A tryptophan on one of the target's helices was the landmark of this site, with leucines, a phenylalanine and a few charged side chains nearby. The target was an HTH MerR-type domain-containing protein, or possibly one domain of it, and the binder was a nanobody. All complexes were modeled, and the binding outcomes were predictions drawn from them rather than measurements.

Target sequence: MELLALVANFLKSYEKPTPKFLGLMTQKQVLEELGVSYLTLQRWENLGLKRYTPPVEDTRTVFYKVDDILVFLGVR

Starting nanobody sequence: QVQLQESGGGLVQAGGSLRLSCAVSGSISSANIFDWYRQAPGKQRELVASLLRARGTDYADSVKGRFTITRDNAKNTVYLQMNSLKPEDTAVYYCHALTFTRGKPLKAENYWGQGTQVTVSS

Predicted starting complex, target first:
Amino acid sequence: MELLALVANFLKSYEKPTPKFLGLMTQKQVLEELGVSYLTLQRWENLGLKRYTPPVEDTRTVFYKVDDILVFLGVR
Amino acid sequence: QVQLQESGGGLVQAGGSLRLSCAVSGSISSANIFDWYRQAPGKQRELVASLLRARGTDYADSVKGRFTITRDNAKNTVYLQMNSLKPEDTAVYYCHALTFTRGKPLKAENYWGQGTQVTVSS
């Protein structure tokens, strides 16, 4: 059983975004925890921050891997 | 205690140049992002230029090709070189830094300077 499949099933079962212990953040969580605007986050995407697409059909929630954010910002 | 201090603003004729300086305290010299923002009267504050430690520089479309953000690590100073100035560049310019605390999940801290006025006459 792959971790990604587990994450996908978890997300289908929950409306609330709590995937942080799995190394993921929703876009809403990123905005709130980093204190940055949506326009800033869009600019970061244009500069190379990648979204994470879980292996679940029909998700509308935007995710990021925590590690990708840390690398993008130079924290790691 | 002042963490960021802007200087170099003033009155300049259209087409002219100006260099803003932002003195950075040693305690935040390792910030992940340094920015310049500006706010004209009656308008919202807008991002002008960013220096991202891991990605380099980025600019608002309205200033791209005319403004350059740089940093002098030896002087702990961030600069905004503004060339080909236009009356619409008139604003208060703010230095901003974004830092993250290591050893915890992402905890961001924002630091703002007091601002320096730039006025471009026609």

Residues were numbered sequentially along each chain, without an antibody numbering scheme. Every change was made to the nanobody, and each trial was built on and compared with the reference, the best design up to that point.

Trial 1 made L52I in CDR2, where leucine rested against target Leu47 and Phe72. Think of this change as a predicted downgrade to binding. No reliable complex emerged, so the cause was uncertain, but isoleucine branches closer to the backbone and may have fitted this hydrophobic patch less well.

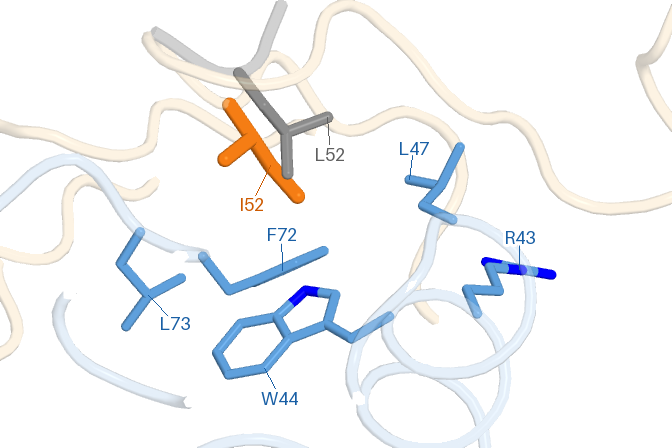
L52I near target Trp44, Leu47 and Phe72, with the old side chain in gray, the new one in orange and target residues in blue. These views use one predicted model apiece and draw its polar contacts as dashes; a bond that most other predictions lack is treated as absent in the text.

Trial 2 made R55D, replacing a CDR2 arginine that lay against target Phe72. The predicted consequence for complex formation was a large loss. The model could not place the nanobody with confidence. A short, negative side chain was probably a poor neighbor for the aromatic ring, although length and charge could not be separated.

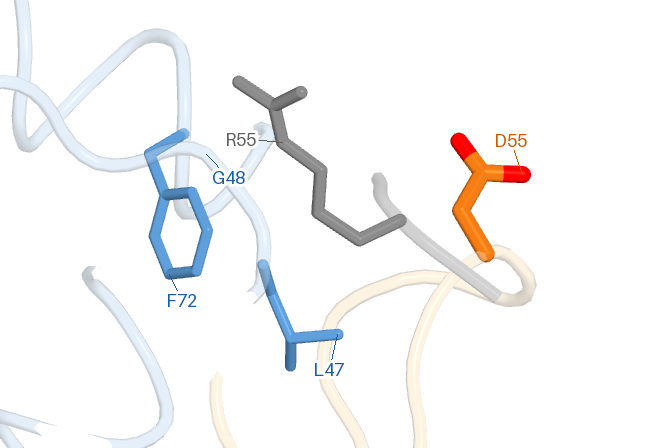
R55D beside target Leu47, Gly48 and Phe72.

Trial 3 combined L52V/N110D. Leu52 touched target Leu47 and Phe72, while Asn110 in CDR3 only grazed target Leu34 and Gly35. When evaluated, the pair hurt predicted binding badly and gave no dependable pose. Valine shares isoleucine's early branching and is shorter, but the new charge at 110 could also have been responsible.

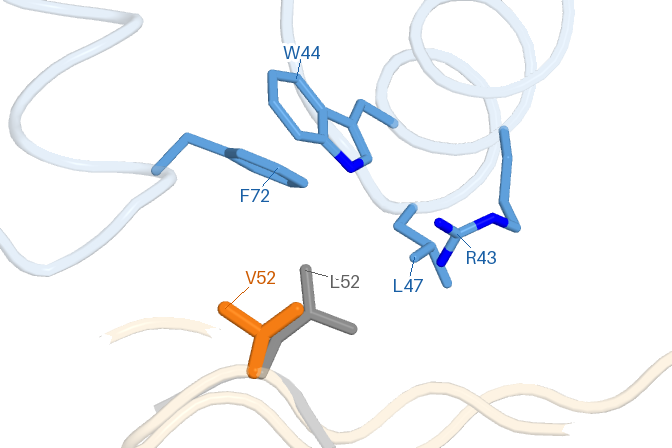
L52V, laid onto the reference pose, near target Trp44, Leu47 and Phe72.

Trial 4 paired R53N/R55F in CDR2. Arg53 hydrogen-bonded to the backbone of target Gly74, and Arg55 leaned on target Phe72. Think of the pair as a major downgrade in predicted binding. The pose became uncertain, and with two long, positive side chains gone at once, this trial could not apportion the loss.

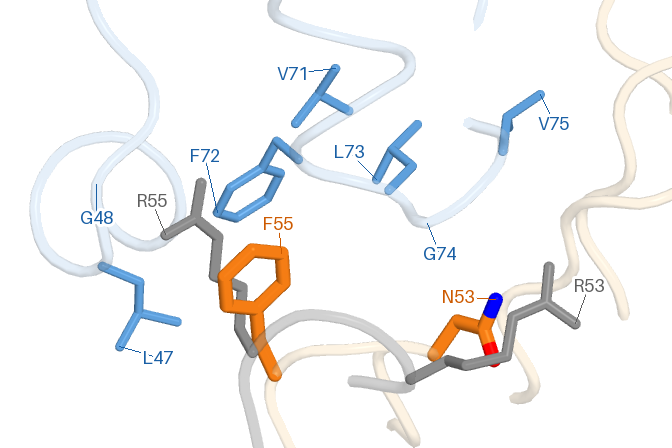
R53N/R55F beside target Phe72, Leu73 and Gly74.

Trial 5 made A108G in CDR3, where alanine contacted target Leu34. The computed consequence was a gain in binding, and this design became the reference. Gly108 formed a backbone-to-backbone hydrogen bond with target Glu33. Removing the methyl group probably let the loop approach closely enough for the two main chains to pair.

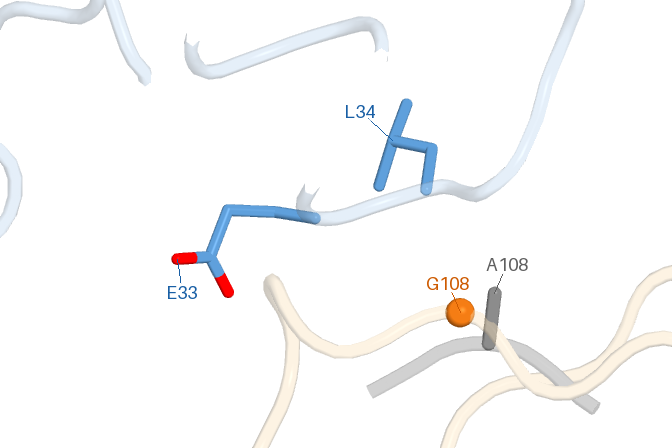
A108G beside target Glu33 and Leu34.

Trial 6 tried G56I/N110H. Gly56 in CDR2 had no lasting target contact, and Asn110 now hydrogen-bonded to the backbone of target Leu34. The pair neither helped nor hurt predicted binding, so the reference stayed. Ile56 reached target Leu47, and His110 bonded to the backbone of target Leu34 and Gly35. However, Arg53 moved its hydrogen bond from target Gly74 to Phe72, Arg55 left that phenylalanine, and Ile33 left target Leu73. Gains and losses may have canceled.

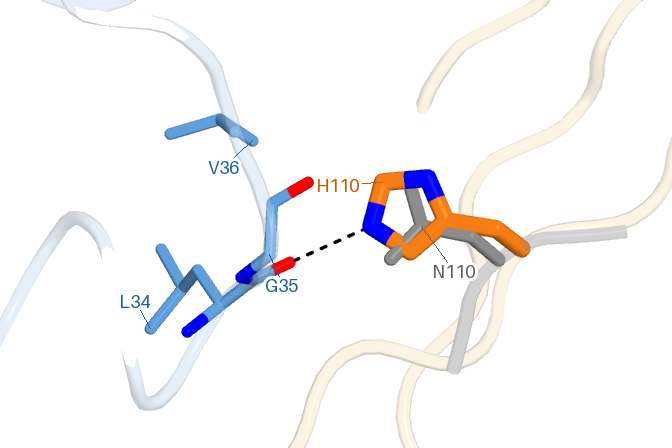
N110H beside target Leu34, Gly35 and Val36.

Trial 7 made R53N alone, replacing the arginine that bonded to the backbone of target Gly74. Think of it as a severe downgrade to modeled binding. No trustworthy pose remained. Asparagine can donate hydrogen bonds, but it probably lacked arginine's reach or charge. This change alone could have accounted for the result of trial 4.

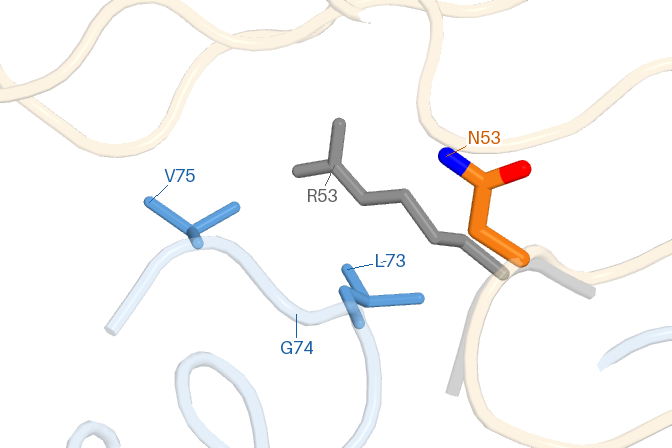
R53N beside target Leu73, Gly74 and Val75.

Trial 8 made D58Y in CDR2. The aspartate formed a salt bridge with target Arg43 and touched target Leu47. The predicted result for binding was a loss. Tyr58 lay against Arg43, and elsewhere the nanobody's Pro105 lost contact with target Leu70. The ring apparently did not compensate for the charge pair it replaced.

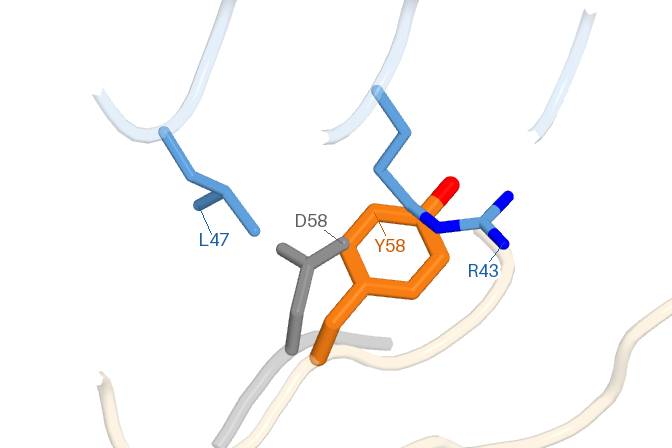
D58Y beside target Arg43 and Leu47.

Trial 9 combined D58L/L106G. Asp58 held that same salt bridge, and Leu106 in CDR3 nestled among target Lys20, Met25, Val66 and Leu70. On evaluation, the pair greatly hurt computed binding and left the pose unresolved. Leucine could not supply a negative charge, and glycine had no side chain to cover a largely hydrophobic patch, so either could have been costly.

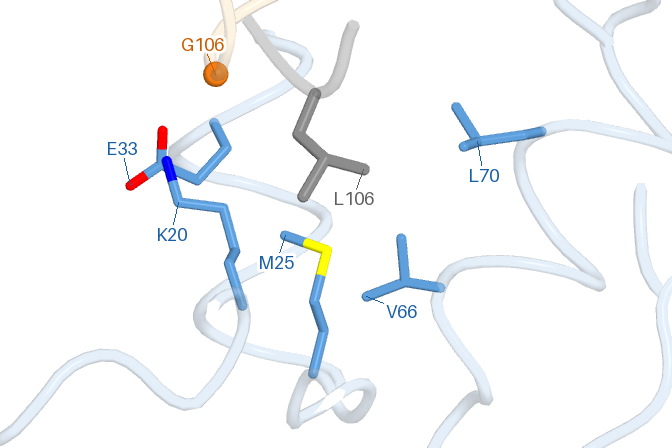
L106G, laid onto the reference pose, near target Met25, Val66 and Leu70.

Trial 10 tried I33V/F100L. Ile33 in CDR1 touched target Trp44 and Leu73, and Phe100 in CDR3 sat against target Leu34, Leu73 and Val75. Think of the pair as a large predicted upgrade, and both changes entered the reference. Val33 only brushed its former partners, while Leu100 kept all of phenylalanine's. Asn32 now rested on target Leu73, Leu52 on target Trp44 and Leu106 on target Leu34, although Pro105 and Leu106 lost target Leu70 and Lys20, respectively. Smaller side chains may have let the surfaces settle together, but neither change could be credited alone.

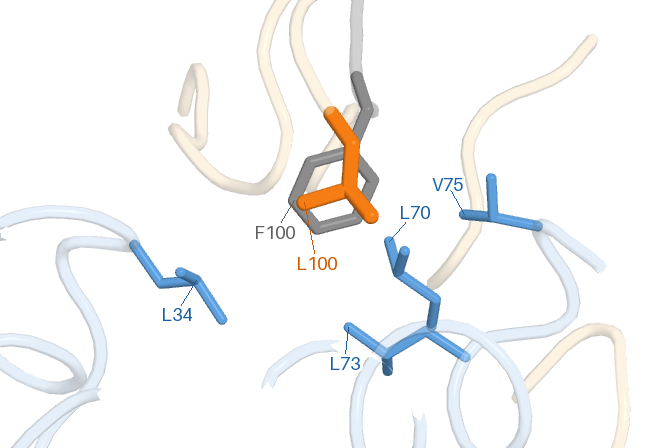
F100L among target Leu34, Leu70, Leu73 and Val75.

Trial 11 made N32M/G108W. Asn32 in CDR1 touched target Leu73 and hydrogen-bonded to its backbone, while Gly108 paired with the main chain of target Glu33. The consequence was a steep loss in predicted binding, with no credible pose. Methionine could not reproduce the side-chain hydrogen bond, and tryptophan probably crowded a place of close backbone approach.

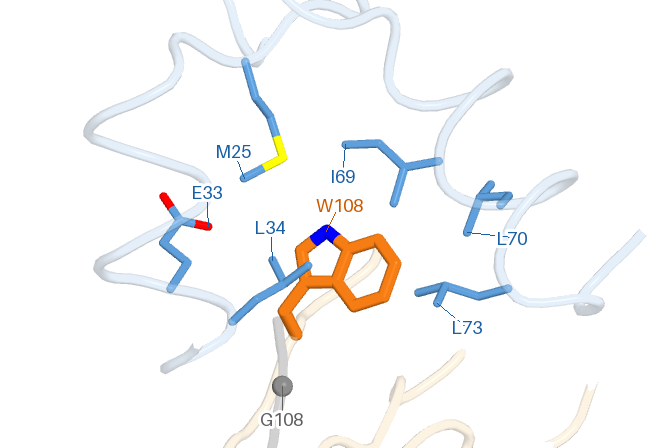
G108W near target Glu33, Leu34 and Leu73.

Trial 12 paired L100I/L106P. Leu100 contacted target Leu34, Leu73 and Val75, and Leu106 now contacted target Leu34, Ile69 and Leu70. Together the changes helped predicted binding and were carried into the reference. Ile100 kept the same partners, while Pro106 sat on target Met25, Val66 and Leu70. The nanobody's Arg102 also reached target Val75, though this put it near the like charge of target Arg76. Better hydrophobic fit or a stiffer loop could have explained the shared gain.

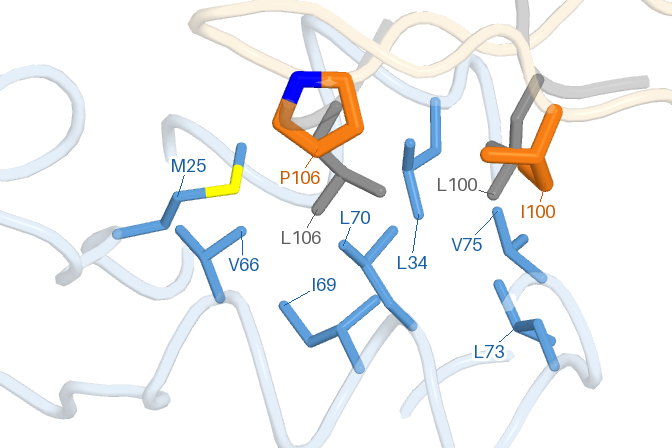
L100I/L106P among target Met25, Leu34, Val66, Leu70, Leu73 and Val75.

Trial 13 tried D58Y/P106I. In this reference Asp58 touched target Leu47 without a salt bridge, and Pro106 covered target Met25, Val66 and Leu70. Think of the pair as neutral for predicted binding, leaving the reference in place. Tyr58 contacted target Arg43 and Leu47, and Ile106 contacted target Met25, Leu34, Ile69 and Leu70. Pro105 shifted from target Glu33 to Val66, and Arg102 left target Val75. Tyrosine may have been tolerated here, unlike in trial 8, because there was no salt bridge to lose.

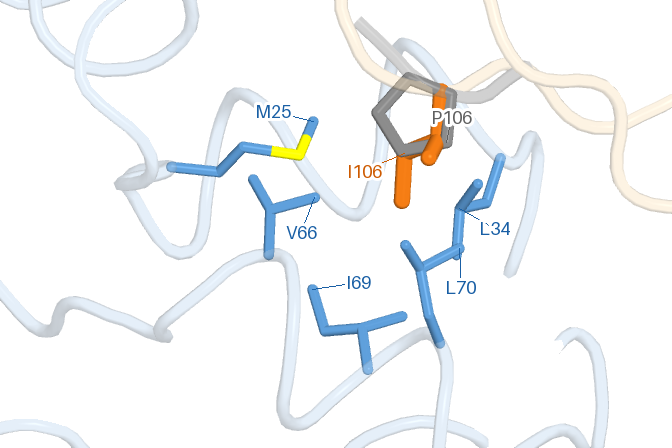
P106I among target Met25, Leu34, Val66, Ile69 and Leu70.

Trial 14 made P106N/K107N in CDR3. Pro106 occupied its hydrophobic patch, and Lys107 formed a salt bridge with target Glu33. The modeled consequence for binding was a heavy loss. Asn106 merely skimmed target Lys20 and Glu33, Asn107 held no stable contact, and Pro105 lost Glu33. Giving up nonpolar packing and a charge pair together probably loosened this stretch of the loop.

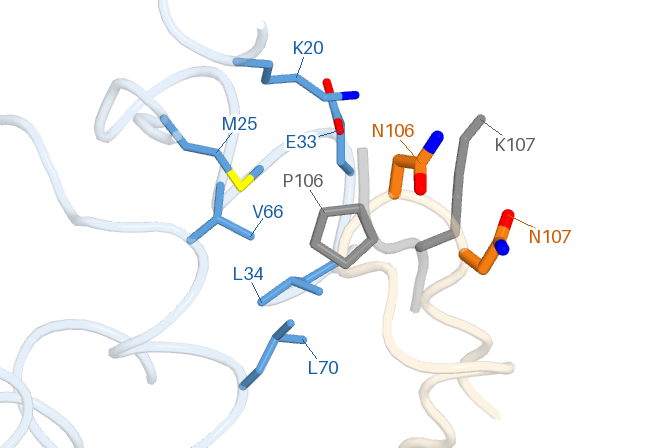
P106N/K107N near target Lys20, Met25, Glu33 and Val66.

Trial 15 combined K107Y/N110W. Lys107 paired with target Glu33, and Asn110 hydrogen-bonded to the backbone of target Leu34 and Gly35. When assessed, the pair sharply hurt predicted binding. Both rings touched the same partners as before, but the salt bridge and hydrogen bonds were gone. Bulk was apparently no substitute for polar pairing along this edge, though each change's share was unknown.

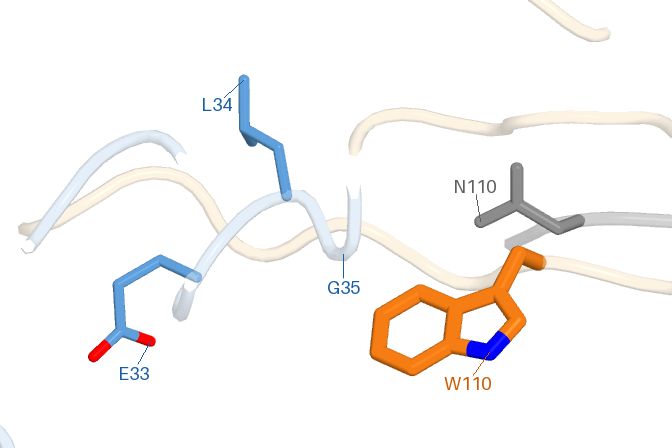
N110W beside target Glu33, Leu34 and Gly35.

Trial 16 made G108A, restoring the starting residue where glycine bonded to the backbone of target Glu33. Think of this as a large downgrade in computed binding. Ala108 touched target Leu34 instead, and Asn110 lost its bond to target Gly35. Together with trial 5, this suggested that even a methyl group held the loop away from its backbone partners.

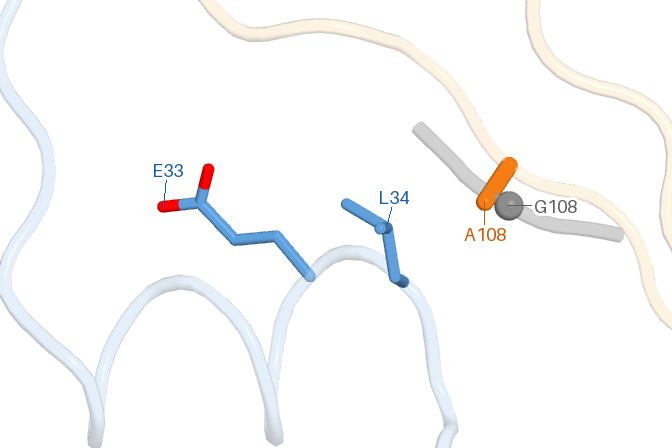
G108A beside target Glu33 and Leu34.

Trial 17 made P106I alone, replacing the proline on target Met25, Val66 and Leu70. It made no real difference to predicted binding, and proline was retained. Ile106 traded target Val66 for Leu34 and Ile69, while Pro105 lost target Glu33. The patch seemed to accept different nonpolar shapes, so proline's rigidity was probably not essential.

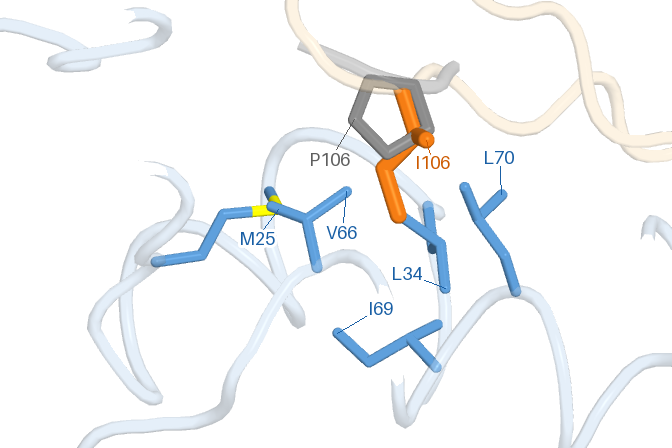
P106I among target Met25, Leu34, Val66, Ile69 and Leu70.

Trial 18 tried N32I/P105E. Asn32 bonded to the backbone of target Leu73, and Pro105 in CDR3 touched target Lys20 and Glu33. Evaluation showed that the pair hurt predicted binding. Ile32 still touched Leu73 but lost the hydrogen bond. Glu105 gained a salt bridge with Lys20, and Arg102 was no longer near target Arg76. These apparent electrostatic benefits may have been outweighed by the missing hydrogen bond or the loss of proline.

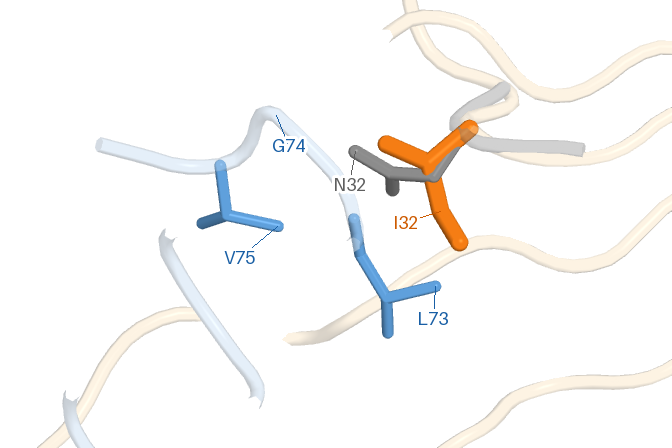
N32I beside target Leu73, Gly74 and Val75.

Trial 19 made N110P, replacing the asparagine bonded to the backbone of target Leu34 and Gly35. Think of it as a downgrade to predicted binding. Pro110 made no persistent contact, and Arg53 no longer packed against target Gly74. Proline has no hydrogen-bond donor, which likely mattered here, since histidine had preserved this kind of bonding in the neutral trial 6.

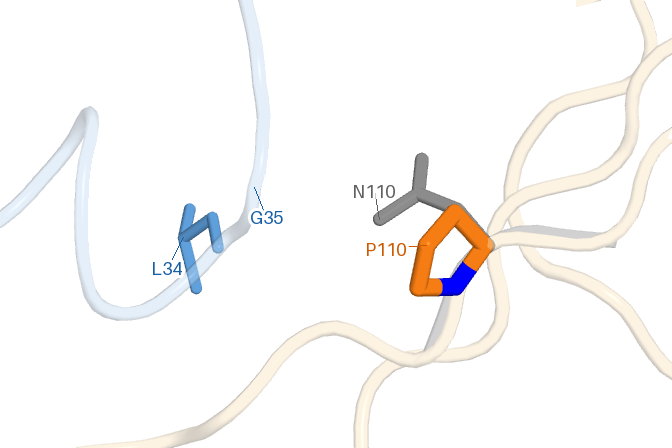
N110P beside target Leu34 and Gly35.

The best design overall came from trial 12 and differed from the start by I33V/F100I/L106P/A108G. Its interface was modeled with confidence, and it was predicted to bind far better than the starting nanobody.

Final nanobody sequence: QVQLQESGGGLVQAGGSLRLSCAVSGSISSANVFDWYRQAPGKQRELVASLLRARGTDYADSVKGRFTITRDNAKNTVYLQMNSLKPEDTAVYYCHALTITRGKPPKGENYWGQGTQVTVSS

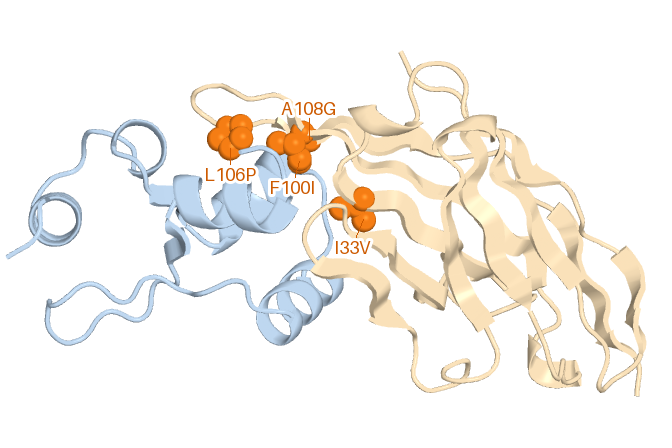
The final complex, with the target in pale blue, the nanobody in pale orange and side chains that differ from the start as orange spheres.

For this target, the predictions favored moderately sized nonpolar side chains on the hydrophobic patches. These were leucine at binder position 52 against target Trp44 and Phe72, isoleucine or leucine at 100 against target Leu34, Leu73 and Val75, and proline or isoleucine at 106 against target Met25 and Leu70. Valine at 33 accompanied the largest gain, and the binder's Leu98 and framework Leu47, never varied, rested on target Trp44 and Arg43, respectively.

Around that packing, the predictions favored bonds to the target's backbone, from Asn32 to target Leu73, Arg53 to target Gly74, Gly108 to target Glu33, and Asn110 to target Leu34 and Gly35. They also supported keeping Arg55 beside target Phe72, Lys107 paired with target Glu33, and Asp58 wherever it could pair with target Arg43.

The clearest things to avoid were a side chain at 108, asparagine at 53, aspartate at 55, early branching at 52 and proline at 110. Evidence from paired changes also argued against glycine or asparagine at 106, and against trading the polar side chains at 32, 107 and 110 for hydrophobic bulk.